Designing a minibinder against ClpS

The site on ClpS, an ATP-dependent Clp protease adapter protein from Actinomycetes, poses a problem of mixed chemistry. Its helices display tyrosines, leucines and alanines alongside charged side chains, so a binder must cover nonpolar surface while leaving each charge either a partner or access to water. All structures and binding effects here are computed rather than measured.

The target sequence is MTTPVATEQTQVEPAGAEVGAEDSPWQTVVWNDPVNLMSYVTYVFQKLFGYSRDHATKLMLDVHHKGRATVSSGSREKVEADVTRLHAAGLWATMEKA

The starting binder, 81 residues long, is DNNDLPSEKEFMEFIKNYYESSGNLEQAIAMLLVLVIDEEDDEEAEEILEEAFELLGFSEEQRERKRRHRRRTRRRLRRLR

Folding the sequences together gives this model.
């Protein structure tokens, strides 16, 4: 499949690409959403990611006060799954390359 | 159960109170999905959903919509491996 324009490049193989050729880890970002209660957002972060209440609360406060927070990171597939679960929970989430 | 995460029962009660006060069905459905989205045992997830449906008084149309939503989400998560 060579249809797309070849704009993206390609220095993509760092040496030592074991599990973490993590040259470009993906990040899960949650954006502030006035519809969702702060206690619910905190609960979602604890439930989905296993964070302590204190850690989840800090992330929720970053979302509320700074407009966004990175709530997880990892491979593309992991982060895509995290975004999928956050969307199912009714939160505004995106993924981006670090 | 003895960590700082509210129990399933506590969260179901939160959802019930939220739905009764707000009438926001779409958000209540999303909250309900949080209870079961990571449950790998589909039978256990169905039992949790049925208990929540009964507590919240969902109609059969609302219940089927939620089951479909969970199935779609689980399918996507499984494909992400």
């Amino acid at each position: 499949m060579t249809t797309p324009v070849a704009t993206e490049q390609t220095q993509v193989e760092p040496a030592g690409a074991e599990v973490g050729a993590e040259d470009s880890p993906w990040q899960t970002v949650v954006w502030n959403d006035p519809v969702n209660l702060m206690s619910y957002v905190t609960y979602v972060f604890q439930k989905l990611f296993g964070y302590s209440r204190d850690h989840a609360t800090k992330l929720m406060l970053d979302v509320h006060h700074k407009g966004r927070a990175t709530v997880s990171s990892g491979s593309r597939e992991k982060v895509e799954a995290d975004v999928t679960r956050l969307h199912a929970a009714g939160l505004w989430a995106t993924m981006e390359k670090a | 159960d003895n960590n700082d995460l509210p129990s399933e029962k506590e969260f179901m009660e939160f959802i019930k109170n939220y739905y009764e006060s707000s009438g926001n069905l779409e958000q209540a459905i999303a909250m309900l999905l949080v209870l079961v989205i990571d449950e790998e045992d589909d039978e256990e997830a169905e039992e949790i959903l049925e208990e929540a449906f009964e507590l919240l008084g969902f109609s059969e149309e609302q219940r089927e919509r939620k089951r479909r939503h969970r199935r779609r989400t689980r399918r996507r998560l499984r494909r992400l491996r």

In round 1, binding to the target, given L to I at position 5 and F to L at position 11, is predicted to drop sharply. Binder L5, in the opening loop, lies against target Y43, Q46 and K47, while F11 in helix 1 meets target Y40 and Y43. The variant cannot be placed reliably. Losing a ring beside the tyrosines may be costly, but neither edit is isolated.

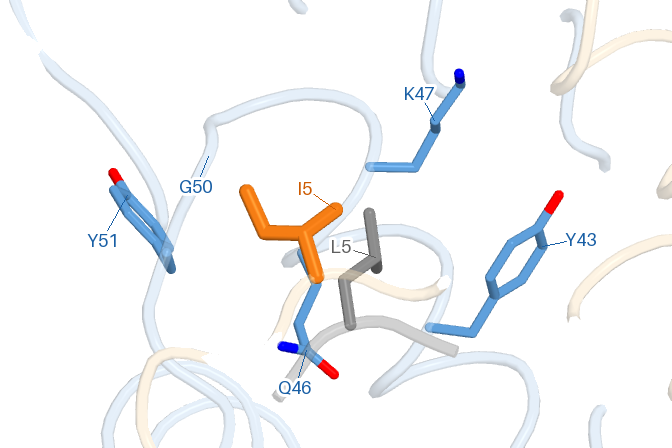
L to I at position 5 near target Y43, Q46 and K47, with the old side chain gray, the new one orange and target residues blue. Throughout, dashed lines are the polar contacts of just the one model drawn; the text counts only contacts that most of the models share.

Round 2 tries D to F at position 4 and F to Y at position 11, and predicted affinity is lower than for the starting design. Binder D4 hydrogen-bonds to target Q46 and the R53 backbone, whereas phenylalanine finds no lasting contact. Binder Y11 still meets both tyrosines, so the lost polar contacts are the likelier cause.

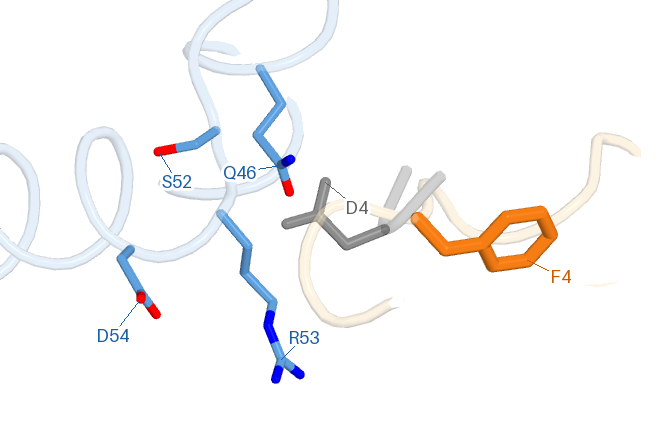
D to F at position 4, near target Q46 and R53.

The round 3 mutant carries D to W at position 4 and F to H at position 14; modelled binding is greatly diminished. The edits remove the hydrogen-bonding aspartate and put a more polar ring where helix 1 covers target L37 and Y40. No dependable bound arrangement emerges to separate their effects.

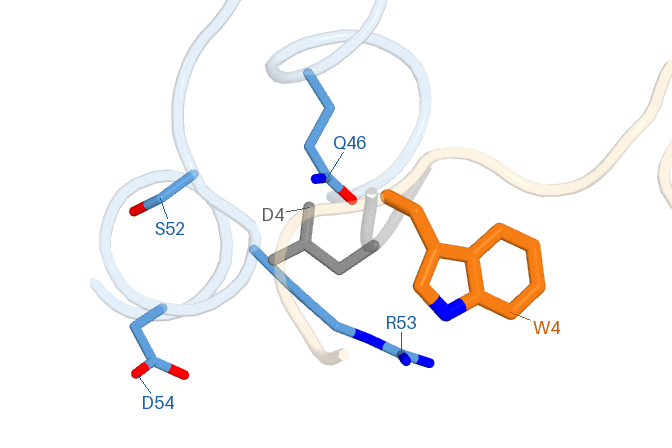
D to W at position 4, near target Q46 and R53.

In round 4, given E to D at position 8, Q to K at position 27 and T to V at position 73, binding is predicted to rise. Binder D8 forms a salt bridge with target K47 that the longer glutamate lacked. In helix 2, K27 keeps the hydrogen bond to target N36 and adds one to the G90 backbone. In helix 4, V73 rests on target A88, which threonine only grazed. Any of these gains may contribute, and all three edits carry forward.

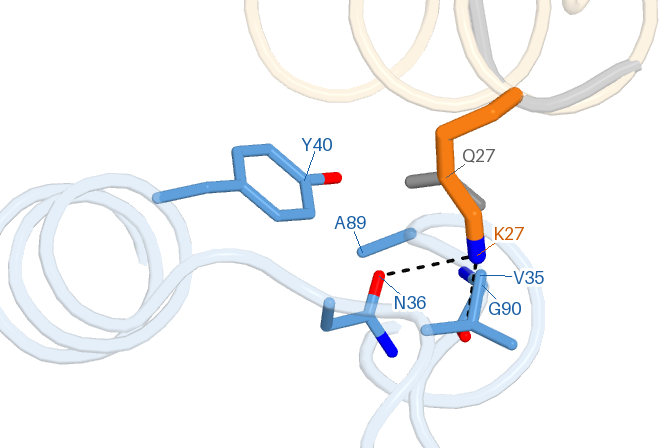
Q to K at position 27, near target N36 and G90.

Round 5 tries D to P at position 8 and I to N at position 37; predicted affinity is far lower than for the best design so far. The variant has no reliable placement. Proline cannot pair with target K47 and may disturb helix 1, while asparagine replaces a nonpolar loop residue that lay against target R85.

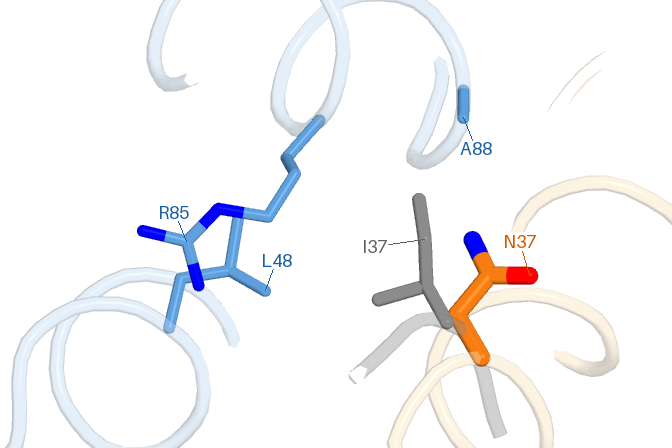
I to N at position 37, near target L48, R85 and A88.

With I to V at position 37 and F to W at position 58, the round 6 mutant shows enhanced binding in the prediction. The smaller valine still leans on target R85, and loop position 58 has no stable target contact before or after. Binder V34 gains target V44, but binder Y18 leaves target L37 and binder R76 loses its hydrogen bond to target T84. These mixed shifts do not clearly explain the gain. Both edits are kept.

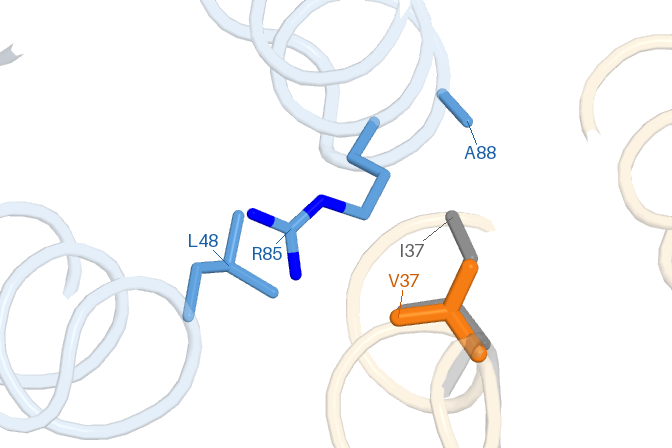
I to V at position 37, near target L48, R85 and A88.

In round 7, given F to E at position 14 and R to K at position 76, computed binding drops steeply. Glutamate gives up the ring's contacts with target L37 and Y40, while lysine in helix 4 still touches target T84. The lost packing is the visible change, but it need not account for so large a drop.

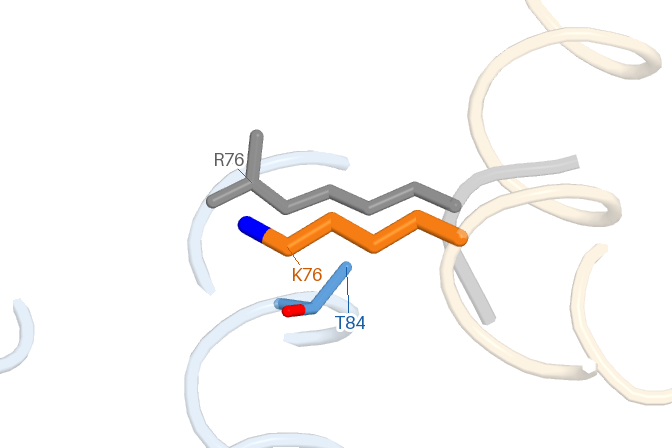
R to K at position 76, near target T84.

For the round 8 variant, L to F at position 35 and D to K at position 38, predicted affinity is far lower. Binder L35 only brushes target Y43 and K47, whereas D38, in the loop after helix 2, forms a salt bridge with target R85. Lysine may repel that arginine and phenylalanine may crowd its neighbours, but the modelled complex is too uncertain to tell.

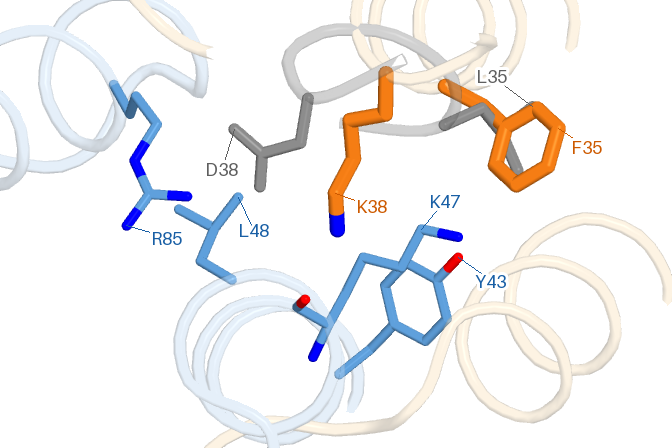
L to F at position 35 and D to K at position 38, overlaid on the earlier design's pose near target Y43, K47 and R85.

The round 9 mutant has D to K at position 4 and L to R at position 80; expected binding is greatly diminished. Binder K4 loses the hydrogen bonds and merely grazes target Q46, perhaps repelled by target R53. In helix 4, binder L80 covered target E80 and A81, but arginine scarcely reaches target E77.

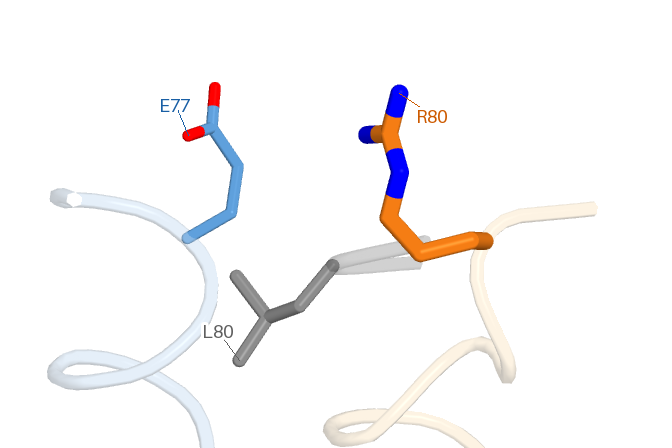
L to R at position 80 near target E77, with the old binder overlaid on the new pose.

In round 10, given L to M at position 33 and K to M at position 66, binding is predicted to rise. Binder M33 in helix 2 sits on target A88 as leucine did, and position 66 in helix 4 still makes no lasting contact. Binder R76 regains its hydrogen bond to target T84, while binder V34 loses target V44. The contacts offer no clear cause. Both edits carry forward.

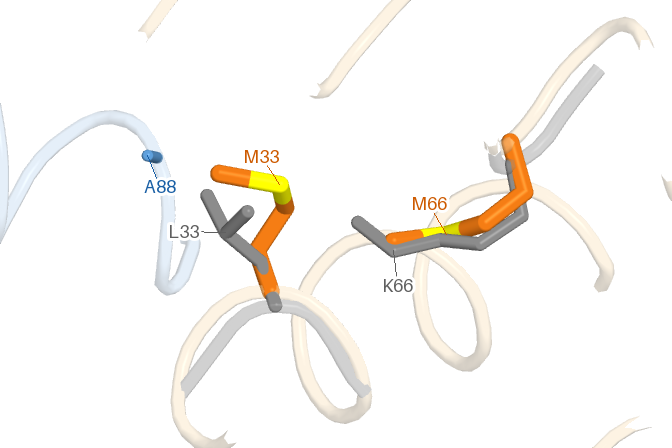
L to M at position 33 and K to M at position 66, with target A88.

Round 11 tries D to W at position 38 and R to S at position 76; predicted affinity is similar to that of the best design so far. Tryptophan gives up the salt bridge but lies against target L48 and R85 and hydrogen-bonds to the K47 backbone. Serine hardly reaches target T84. New contacts, including a hydrogen bond from binder H69 to the target A88 backbone, may offset the losses. Neither edit is kept.

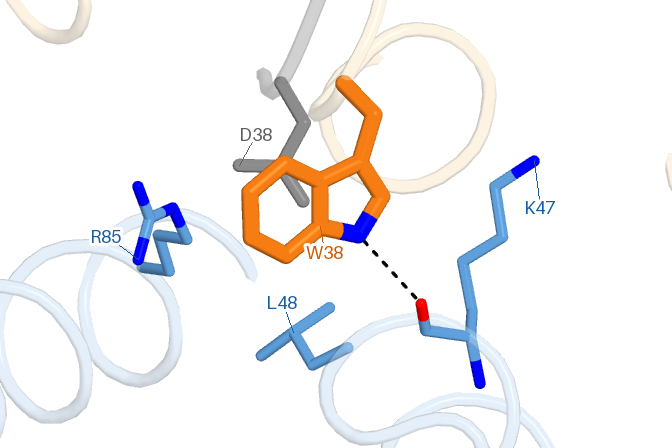
D to W at position 38, near target K47, L48 and R85.

The round 12 mutant combines P to E at position 6, D to N at position 8 and M to P at position 33; modelled binding is greatly diminished. The edits remove the proline resting on target Y43, neutralize the partner of target K47, and put a residue that often breaks helices into helix 2. Any of these could explain why no credible complex emerges.

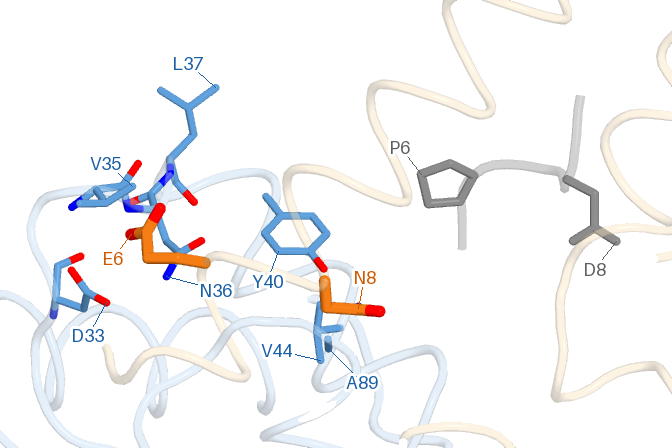
P to E at position 6 and D to N at position 8, overlaid on the earlier design's pose, with target N36, L37 and Y40.

In round 13, given A to G at position 30 and L to Q at position 77, predicted binding stays level. Binder A30 sat on target A89, and binder L77 on target A81, T84 and R85; their replacements only skim the surface. Possibly in compensation, binder Y18 returns to target L37 and binder H69 hydrogen-bonds to the target A88 backbone. The edits are set aside.

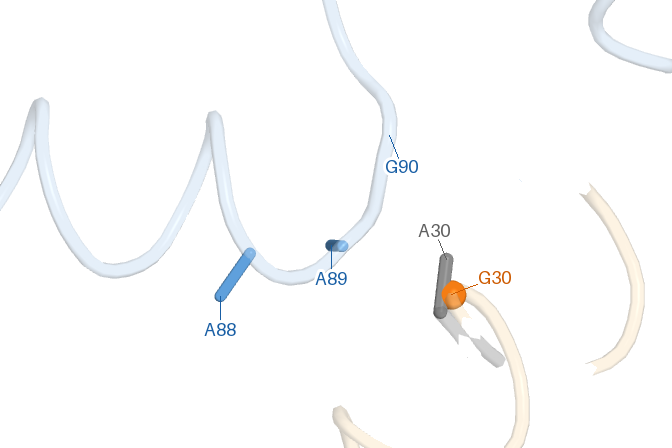
A to G at position 30, near target A88, A89 and G90.

For the round 14 variant, L to I at position 5 and P to L at position 6, computed affinity is similar, and neither edit is kept. Isoleucine retains the contacts with target Y43, Q46 and K47, and leucine takes proline's place on Y43. This tolerance suggests that the loss in round 1 came mainly from position 11, though the surrounding sequence now differs.

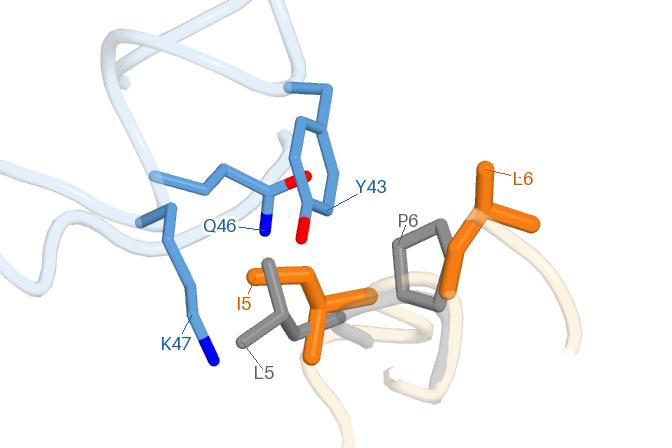
L to I at position 5 and P to L at position 6, near target Y43, Q46 and K47.

With L to A at position 35 and R to M at position 76, the round 15 mutant has its predicted binding preserved. Position 35 is marginal before and after. Methionine lies against target T84 without arginine's hydrogen bond, which therefore appears dispensable. The best design so far is unchanged.

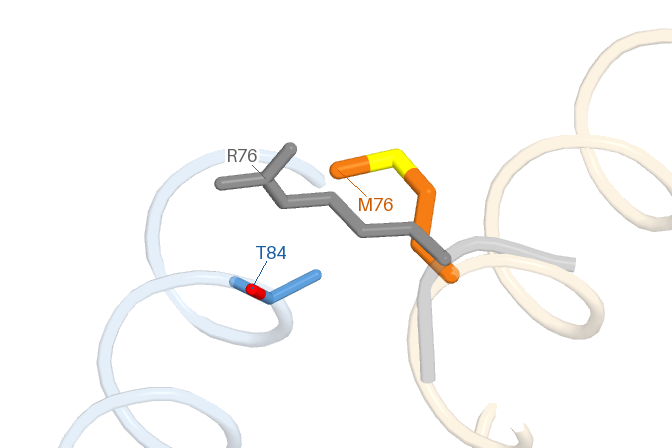
R to M at position 76, near target T84.

In round 16, given M to F at position 31 and L to Y at position 80, modelled binding stays level. The rings take over the existing contacts, F31 with target Y40 and Y80 with target E80 and A81, so both places seem to have room for an aromatic. Hydrogen bonds to target G90 and T84 are lost elsewhere, and the edits are not retained.

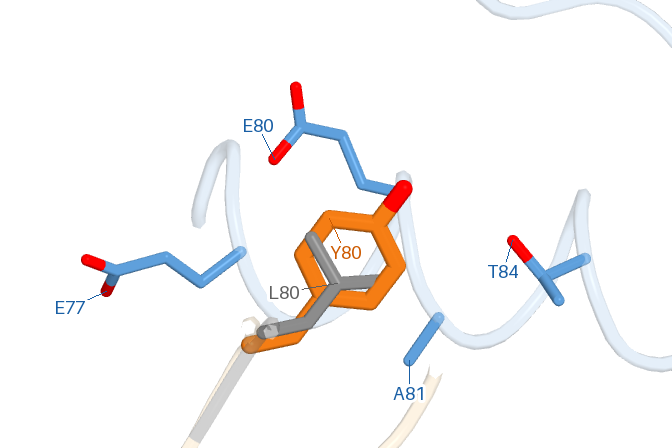
L to Y at position 80, near target E80 and A81.

Round 17 tries F to E at position 14 and S to T at position 59; predicted affinity is similar, and neither edit is kept. Glutamate again abandons target L37 and Y40, and loop position 59 has no regular target contact either way. Binder F14 thus seems dispensable in this design. Round 7 had a different background and companion edit, and the contacts do not explain the contrast.

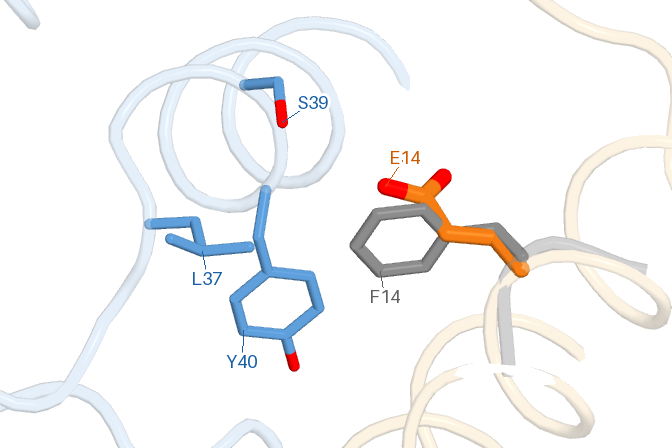
F to E at position 14, near target L37, S39 and Y40.

The round 18 mutant carries P to W at position 6, F to I at position 14 and R to H at position 76; expected binding is preserved. Tryptophan covers target S39 as well as Y43, isoleucine loses the ring's contacts, and histidine keeps a hydrogen bond to target T84. Gains and losses may balance, and the edits are not adopted.

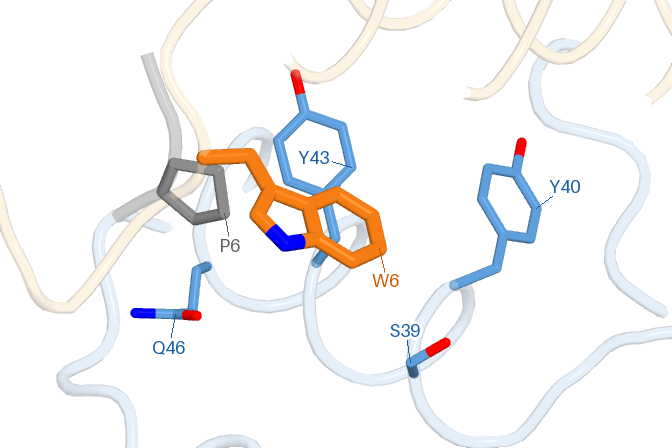
P to W at position 6, near target S39 and Y43.

The best design overall is that of round 10, which also carries the edits of rounds 4 and 6. It is predicted to bind far better than the start, with a confidently modelled interface.

Its sequence is DNNDLPSDKEFMEFIKNYYESSGNLEKAIAMLMVLVVDEEDDEEAEEILEEAFELLGWSEEQRERMRRHRRRVRRRLRRLR

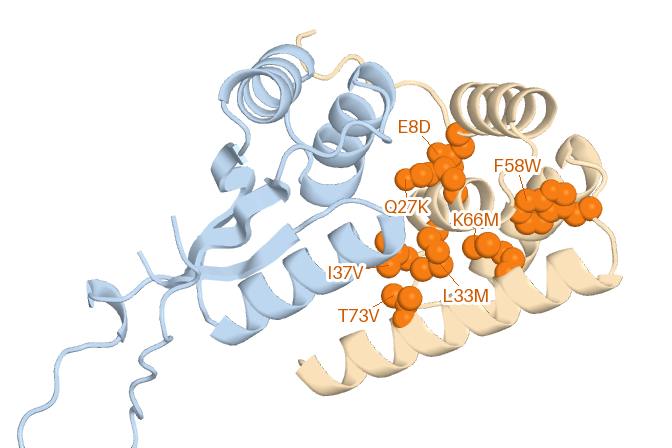
The final complex, with the target pale blue, the binder pale orange and side chains that differ from the start as orange spheres.

The predictions favor a nonpolar centre, with binder L5, F11, M31 and V34 over the patch formed by target Y40 and Y43, and binder M33, V37 and V73 over target R85 and A88. Around it they favor matched polar partners: D4 for target R53, D8 for target K47, and K27 for target N36 and G90. Position 38 can meet target R85 with aspartate or tryptophan. Binder positions 6, 30, 35, 76 and 77 accept some substitutions, 31 and 80 accept aromatics, and 14 gives mixed results.

Because edits always come in groups, these preferences remain inferences. The predictions argue against replacing D4 with an aromatic, reducing F11 to leucine, making position 37 polar, placing positive charge at 4, 38 or 80, and putting proline at helical positions 8 or 33.